Antibody Fv replacements against a polyhydroxyalkanoic acid synthase

The target is polyhydroxyalkanoic acid synthase from Burkholderiales.

Target sequence: MSDVKFSQAHTLGLEKARELAKQWAEDSAKKMGLECKHTEGADQDTITFERMGVNGLMTVTGTSFDLDVKLGMMMKAFKPMIESEIAKNLGRIIDKASGKA

Starting Fv: VH: DVQLQESGPSLVKPSQTLSLTCSVTGDSITESAWSWIRKFPGNRLEYMGFVLFDGMPFYNPSLKSRISITRDTSKNQYYLDLNSVTTEDTATYYCANFLKYYWGQGTLVTVSA VL: DIVLTQSPATLSVTPGNSVSLSCRASQSVSKLLHWYQQKSHESPRLLIKYASTLQSGIPSRFSGSGSGTDFTLSINSVETEDFGMYFCQQVSIFLSTFGGGTKLEIK

In silico complex, binder last:
Amino acid sequence: MSDVKFSQAHTLGLEKARELAKQWAEDSAKKMGLECKHTEGADQDTITFERMGVNGLMTVTGTSFDLDVKLGMMMKAFKPMIESEIAKNLGRIIDKASGKA
Amino acid sequence: DVQLQESGPSLVKPSQTLSLTCSVTGDSITESAWSWIRKFPGNRLEYMGFVLFDGMPFYNPSLKSRISITRDTSKNQYYLDLNSVTTEDTATYYCANFLKYYWGQGTLVTVSA
Amino acid sequence: DIVLTQSPATLSVTPGNSVSLSCRASQSVSKLLHWYQQKSHESPRLLIKYASTLQSGIPSRFSGSGSGTDFTLSINSVETEDFGMYFCQQVSIFLSTFGGGTKLEIK
């Protein structure tokens, strides 16, 4: 059971979405101290990420980003802020790539 | 009962490092998140940053080249270091618990030649 | 940064009357906004968390409303101990910010 679920539709196609997810993962690793592993597939990618108190999975397809995060007990108190931060950060990157800036 | 108490110098010269200590009683700094916030003359509040339960800090980007928030879990204390201060850093500095909304009493630090 | 604009800067009221204080965000903060009271020579005191949840120990004459960008703190039948500064704080991103404050003073 995930503590945070986030889903964002897009029209970028897998190859463009993959590059944005990689950028998102690199930025998140620096900002939050996450270790990330990116696995590319033919019709979808997965990115796992973790630190003490956070374990997450992003699934990247040609039409969506889907994120599931499990939070340790002490991180659960930050859930509303984590949800808001994820939504704003991923939305910003998608908007930039689609020319909305 | 959770109590936070700031300590440190009340006067710092320009270009020096401002160093403050927050002593926490009634709760462990290895839980939750622990913040530094300052109030400038004129009542403007600025969130400076916090340290998480595992010691990972988050800093206000406007301060990130000058700020360090660290801790000593054996003393149940966390610290603010602000480098290269100017008179614009004159403020009342508060330590605060991010999730439980406890604040220290605040300490005025004046930066003056 | 998310800028919070509080209005009015100063509000004069006769005890017994009701008031409303405004906080407007430069971008949506959902319901992730807190209200604090700060009296002279005291540290801030949490009144309302998450826009509308009354903090334990705070009198029921305080209430909060709003979502997104527009938020209101209401005080029904102001009492003399309510005079002081009021600040809003957004916690929608790791870089939290505060409004400039509203001073509530006796008329």
């Amino acid at each position: 059971m995930s503590d945070v679920k986030f889903s964002q539709a897009h029209t970028l196609g897998l190859e463009k979405a993959r590059e944005l997810a990689k950028q998102w993962a690199e930025d998140s690793a620096k900002k939050m101290g996450l270790e990330c592993k990116h696995t590319e597939g033919a019709d979808q990618d997965t990115i796992t990420f973790e630190r003490m108190g956070v374990n997450g999975l992003m699934t990247v397809t040609g039409t969506s980003f889907d994120l599931d995060v499990k939070l340790g007990m002490m991180m659960k108190a930050f859930k509303p802020m984590i949800e808001s931060e994820i939504a704003k950060n991923l939305g910003r990157i998608i908007d930039k790539a689609s020319g909305k800036a | 009962d959770v109590q936070l108490q700031e300590s440190g110098p009340s006067l710092v010269k320009p270009s020096q490092t401002l160093s403050l200590t927050c002593s926490v009683t009634g709760d462990s700094i290895t839980e939750s998140a622990w913040s530094w916030i300052r109030k400038f003359p004129g009542n403007r509040l600025e969130y400076m940053g916090f340290v998480l339960f595992d010691g990972m800090p988050f800093y206000n980007p406007s301060l990130k080249s000058r700020i360090s928030i660290t801790r000593d879990t054996s003393k149940n204390q966390y610290y603010l270091d602000l480098n290269s201060v100017t008179t614009e850093d004159t403020a009342t500095y508060y330590c605060a618990n991010f999730l439980k909304y406890y604040w220290g009493q605040g300490t005025l630090v004046t930066v003056s030649a | 940064d998310i800028v919070l604009t509080q209005s009015p800067a100063t509000l004069s009221v006769t005890p017994g009357n009701s008031v409303s204080l405004s906080c407007r965000a430069s971008q949506s903060v959902s319901k992730l906004l807190h209200w604090y009271q700060q009296k002279s020579h005291e540290s801030p005191r949490l009144l309302i968390k998450y826009a509308s949840t009354l903090q334990s120990g705070i009198p029921s004459r305080f209430s909060g409303s709003g979502s997104g960008t527009d938020f209101t703190l209401s005080i029904n039948s102001v009492e003399t101990e309510d005079f002081g500064m009021y600040f809003c704080q957004q916690v929608s991103i790791f870089l939290s910010t505060f409004g400039g404050g509203t001073k509530l003073e006796i008329k």

All structures and binding effects described here are computed predictions, and none has been measured.

Round 1 combines VH p.Ala33Gly/p.Asp54Asn/p.Phe98Ser with VL p.Ile93Arg, numbering each chain sequentially. All told, this variant is predicted to bind far more weakly than the start. Originally, VH Ala33 and Phe98 meet target Phe78, VH Asp54 forms a salt bridge with target Arg51, and VL Ile93 lies against target Glu85 and Lys88. The variant has no reliable docked position. Lost packing and a lost charge pair are plausible causes, but the four effects cannot be separated.

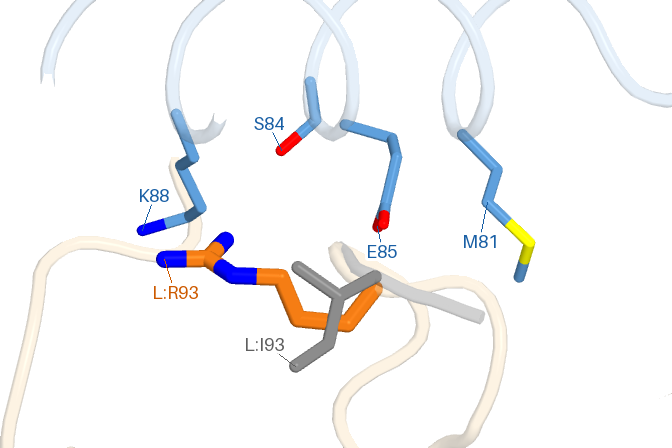
VL p.Ile93Arg overlaid on the earlier pose, with the old side chain gray, the new one orange, and target Met81, Ser84, Glu85 and Lys88 blue. Each close-up shows one of several predicted models, with close polar atoms joined by dashes; the text counts only contacts that most of the models share.

Round 2 pairs VH p.Phe53Tyr with VL p.Phe94Tyr, and the prediction is a much worse binder. VH Phe53 rests on target Met74 and Met75, while VL Phe94 touches target Lys31, Met32, Met81 and Glu85. The new hydroxyls may be costly to bury among methionines, though no trustworthy complex emerges to check this.

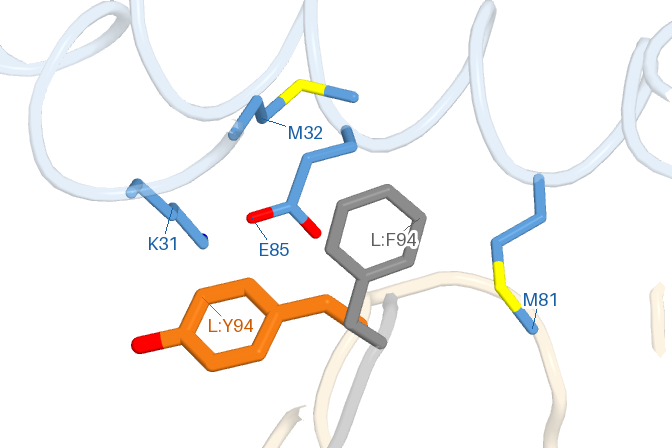
VL p.Phe94Tyr overlaid on the earlier pose, beside target Lys31, Met32, Met81 and Glu85.

Round 3 is VH p.Met56Asp. Against the target, this form is expected to perform far worse than the running best. VH Met56, in CDR-H2, covers target Met32 and Gly33. The variant cannot be placed with confidence, but a short, charged aspartate seems a poor substitute on this nonpolar patch.

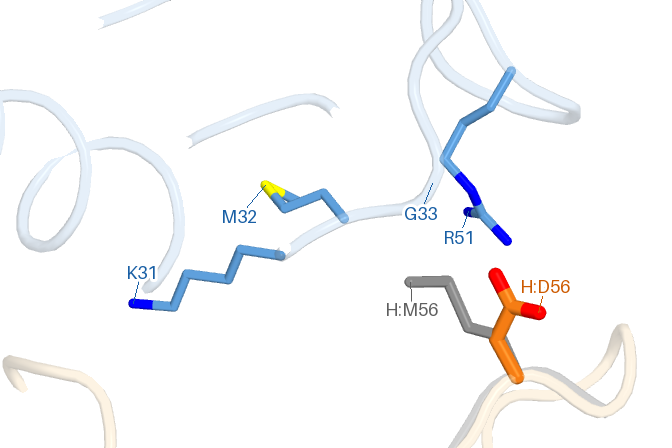
VH p.Met56Asp overlaid on the earlier pose, near target Lys31, Met32, Gly33 and Arg51.

Round 4 brings VH p.Phe53Leu and VL p.Ile93Thr. Overall, the modelled variant binds more weakly. Both side chains shrink, which could loosen the VH contact with target Met74 and Met75 or the VL contact with target Glu85 and Lys88. The new arrangement is uncertain, and either replacement could be responsible.

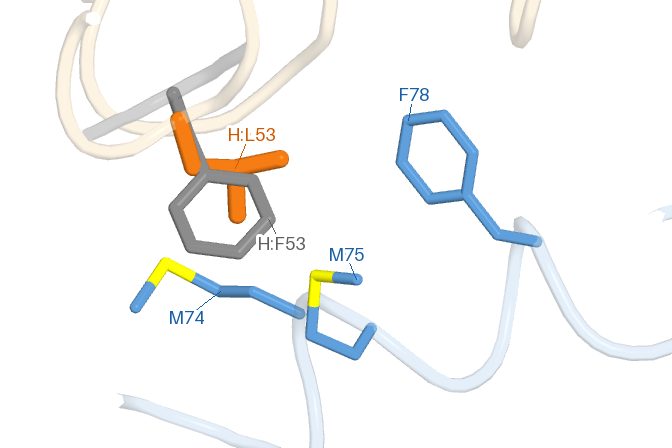
VH p.Phe53Leu with target Met74, Met75 and Phe78.

Round 5, VL p.Leu32Glu, reads as a far worse binder in the prediction. This CDR-L1 leucine sits against target Pro80, in a helix. Proline offers a carboxylate nothing to pair with, so shedding water probably goes unrewarded, although the glutamate's contacts remain unresolved.

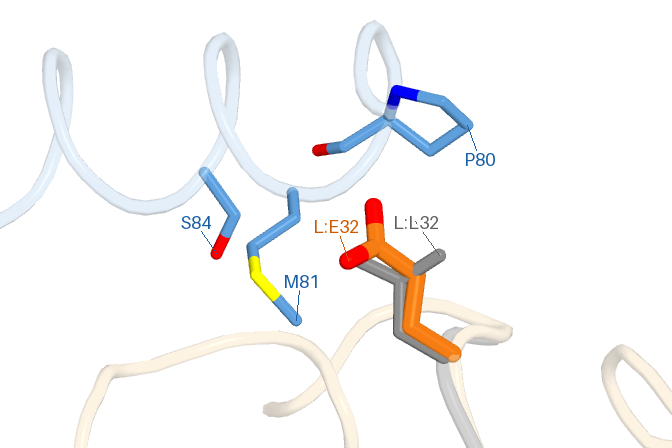
VL p.Leu32Glu overlaid on the earlier pose, facing target Pro80, Met81 and Ser84.

Round 6 joins VH p.Ala33Gly/p.Leu52Phe/p.Met56Ser to VL p.Phe94Thr. Its computed performance is far below the running best. VH Ala33 and Leu52 both touch target Phe78, while VH Met56 and VL Phe94 share target Met32. Reshaping one patch while trimming the other may disturb both, and no dependable binding mode appears.

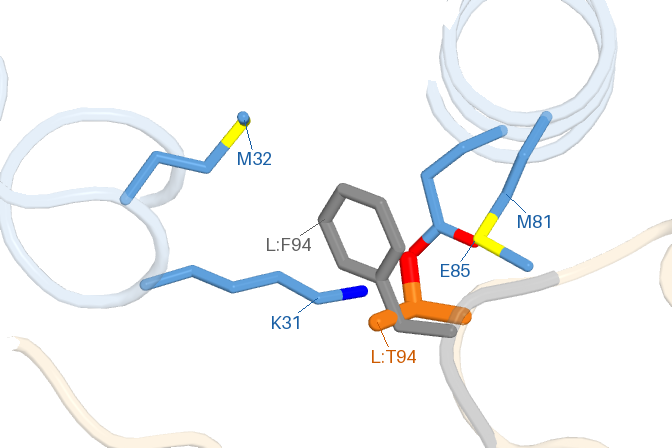
VL p.Phe94Thr overlaid on the earlier pose, beside target Lys31, Met32, Met81 and Glu85.

Round 7 makes VH p.Phe53Arg alone, and the variant is predicted to bind much more weakly. Its placement is unclear, but the loss belongs to this one position. Target Met74 and Met75 likely suit a nonpolar ring better than a charged guanidinium group.

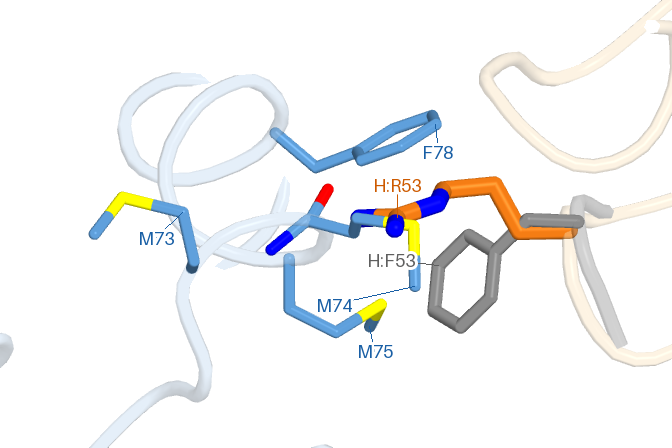
VH p.Phe53Arg overlaid on the earlier pose, near target Met73, Met74, Met75 and Phe78.

Round 8 combines VH p.Phe53Asp/p.Phe98Met/p.Leu99Tyr with VL p.Phe94His, and the computed verdict is a far worse binder. In CDR-H3, VH Phe98 and Leu99 together cover target Ala77, Phe78 and Met81. Both change while two other phenylalanines give way to more polar residues. That may strip too much hydrophobic contact, though there is no convincing complex to inspect.

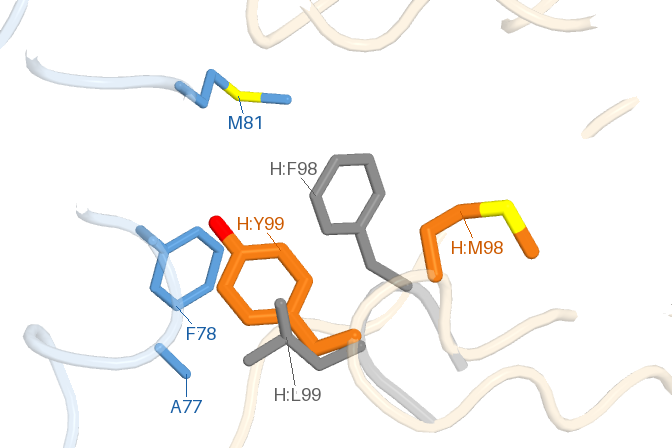
VH p.Phe98Met/p.Leu99Tyr overlaid on the earlier pose, with target Ala77, Phe78 and Met81.

Round 9 pairs VH p.Phe98Tyr with VL p.Phe94Ser. This form is predicted to outperform the running best, until now the starting Fv, and both replacements carry forward. VH Tyr98 keeps target Phe78 but loses Met81. VL Ser94 gives up the ring's packing and hydrogen bonds to target Glu85.

Elsewhere, VH Phe53 gains target Phe78 and VL Leu32 gains target Met81. The backbone hydrogen bonds from VL Ser28 to target Lys88 and VL Ser92 to target Ser84 disappear, and VL Ile93 leaves target Lys88, now lying against Met32 and Phe78. The Fv seems to settle differently on the hydrophobic patch, but neither replacement can take sole credit.

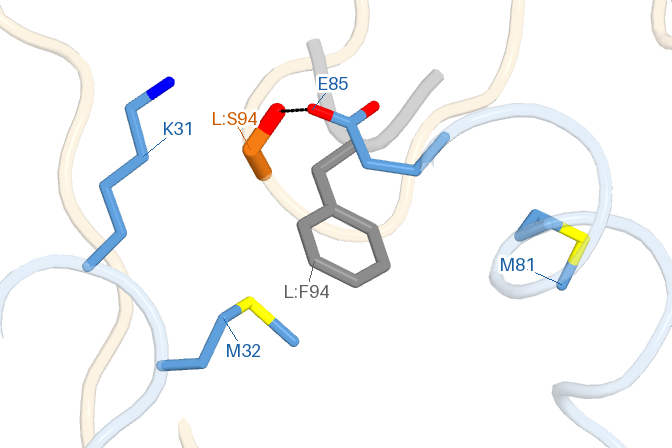
VL p.Phe94Ser with target Lys31, Met32, Met81 and Glu85.

Round 10 is VH p.Phe50Tyr. All told, it is expected to bind far more weakly. VH Phe50 has no consistent target contact, and the variant lacks a reliable pose, so the contacts do not explain the result.

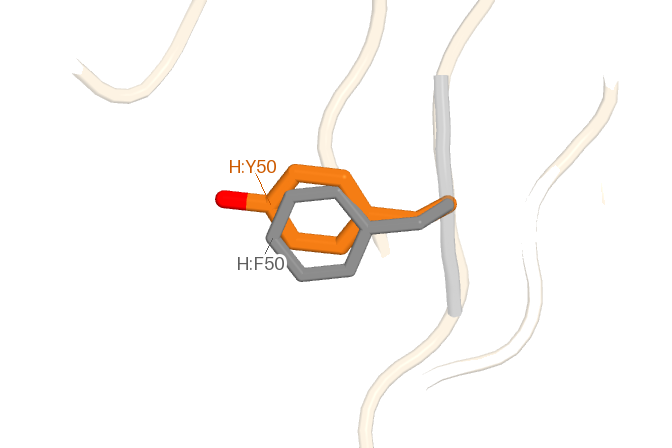
VH p.Phe50Tyr overlaid on the earlier pose, with no target residue close enough to draw.

Round 11 combines VH p.Ile29Val/p.Phe50Tyr with VL p.Ile93Leu/p.Ser94Phe. The prediction is a better binder, and all four enter the running best. VL Leu93 keeps target Met32 and Phe78 and adds Ile82, perhaps because leucine branches farther from the backbone. VL Phe94 trades serine's hydrogen bond for packing against target Lys31, Met32 and Glu85. VH Tyr50 reaches target Phe78, while VH position 29 has no regular contact before or after.

Nearby, VH Leu52 gains target Met75, VH Phe53 exchanges target Phe78 for Met52, and VL Tyr50 gains target Pro80. Since VH p.Phe50Tyr fares badly alone in round 10, either its effect depends on its companions or they outweigh its cost.

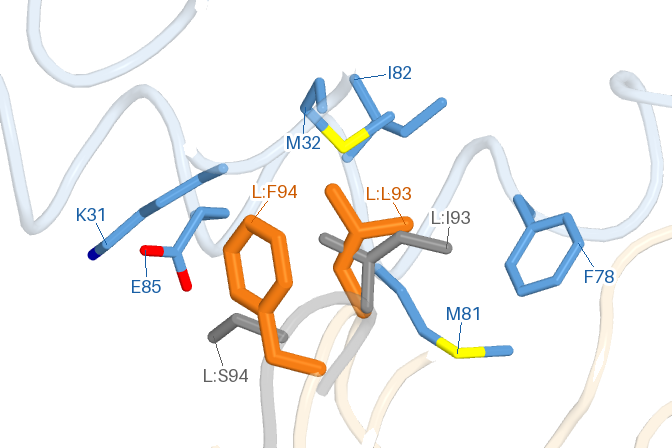
VL p.Ile93Leu/p.Ser94Phe with target Lys31, Met32, Phe78, Met81, Ile82 and Glu85.

Round 12, VL p.Val91Arg, performs on a par with the running best in the prediction and is not kept. Valine rests against target Met81, whereas arginine only grazes it, and VH Ala33 loses target Phe78. Those contacts appear dispensable here, or something unseen compensates.

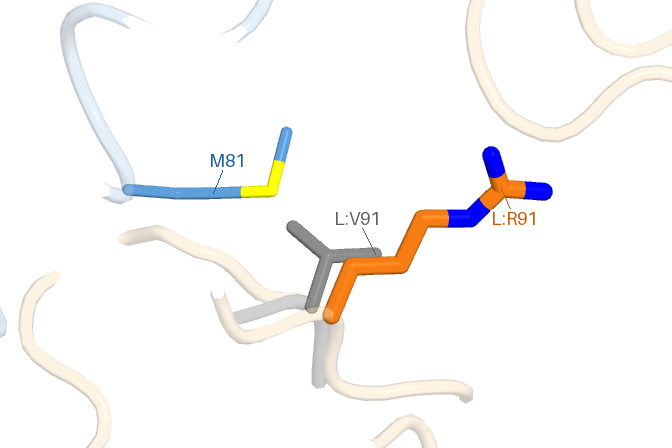
VL p.Val91Arg beside target Met81.

Round 13 joins VH p.Ala33Gly/p.Met56Ser/p.Tyr98Lys to VL p.Phe94Leu. Taken together, they give much weaker predicted binding. The outgoing residues cover target Phe78, Met81, Glu85 and the stretch from Lys31 to Gly33. No clear pose remains, and the removal of two rings, the trimmed side chains and the added charge could all contribute.

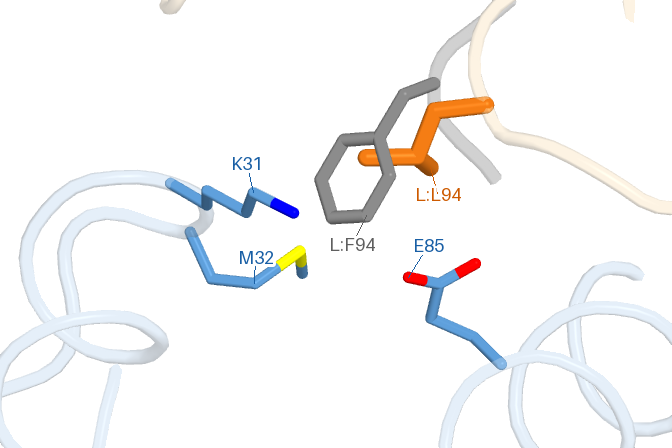
VL p.Phe94Leu overlaid on the earlier pose, near target Lys31, Met32 and Glu85.

Round 14, VL p.Leu95His, is computed to be a better binder and becomes the running best. Neither residue touches the target consistently, so the contacts leave this unexplained. An indirect effect on the shape of CDR-L3 is only a guess.

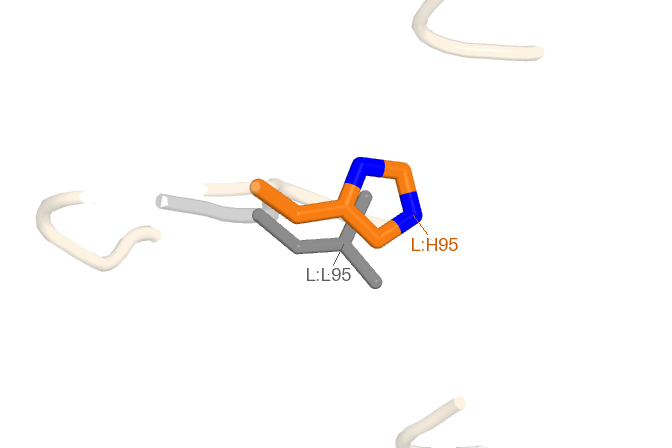
VL p.Leu95His, with no target residue near enough to draw.

Round 15 makes VL p.Phe94Thr alone. Against the target, it is modelled as far worse than the running best. Threonine touches target Met81 and makes hydrogen bonds to Glu85, including a backbone one, but loses the ring's packing on Lys31 and Met32. VH Tyr50 also loses target Phe78, and VH Leu52 loses target Met75. The new hydrogen bonds apparently cannot repay these losses. Serine at this position is part of round 9's improvement, however, so the preference for phenylalanine may depend on the surrounding sequence.

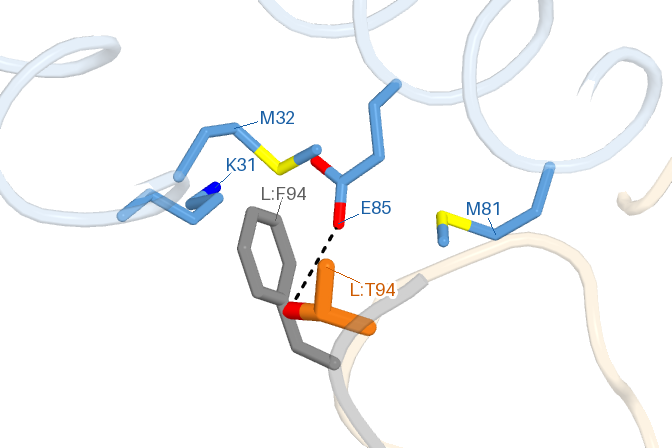
VL p.Phe94Thr with target Lys31, Met32, Met81 and Glu85.

The overall best is the round 14 design, predicted to bind far better than the start, with a confidently modelled interface. It carries VH p.Ile29Val/p.Phe50Tyr/p.Phe98Tyr and VL p.Ile93Leu/p.Leu95His, with VL Phe94 back as it began.

Final Fv: VH: DVQLQESGPSLVKPSQTLSLTCSVTGDSVTESAWSWIRKFPGNRLEYMGYVLFDGMPFYNPSLKSRISITRDTSKNQYYLDLNSVTTEDTATYYCANYLKYYWGQGTLVTVSA VL: DIVLTQSPATLSVTPGNSVSLSCRASQSVSKLLHWYQQKSHESPRLLIKYASTLQSGIPSRFSGSGSGTDFTLSINSVETEDFGMYFCQQVSLFHSTFGGGTKLEIK

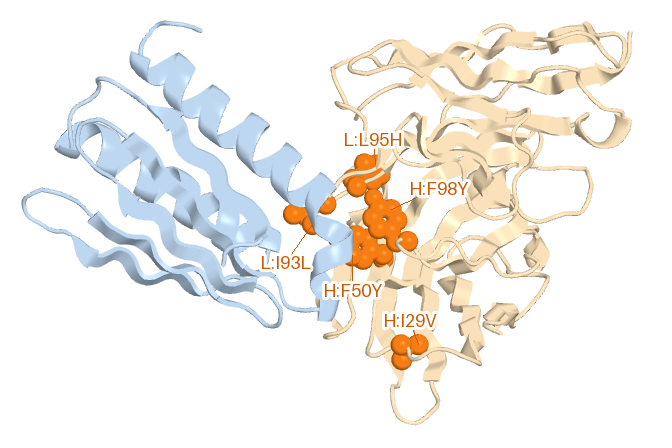
The whole final complex, with the target pale blue, the binder pale orange and side chains that differ from the start as orange spheres.

The predictions favor broad nonpolar coverage of target Phe78 and the surrounding methionines. VH Ala33, Tyr50, Leu52, Tyr98 and Leu99, together with VL Leu93, surround that ring with aliphatic and aromatic side chains. Single replacements give the clearest support for VH Phe53 against target Met74 and Met75, VH Met56 against target Met32 and Gly33, VL Leu32 against target Pro80 and, in the final setting, VL Phe94 against target Lys31 and Met32. VL His95 is favored over leucine despite lacking a steady contact. The acidic VH Asp54 keeps its salt bridge to target Arg51, though it is never tested alone.

The predictions argue against arginine at VH 53, acidic residues at VH 56 or VL 32, and thinning several packing residues at once. Charge is not always penalized, as VL Arg91 shows, but hydrogen bonds to target Glu85 are no assured substitute for packing, and VH Tyr50 is supported only alongside the replacements that arrive with it.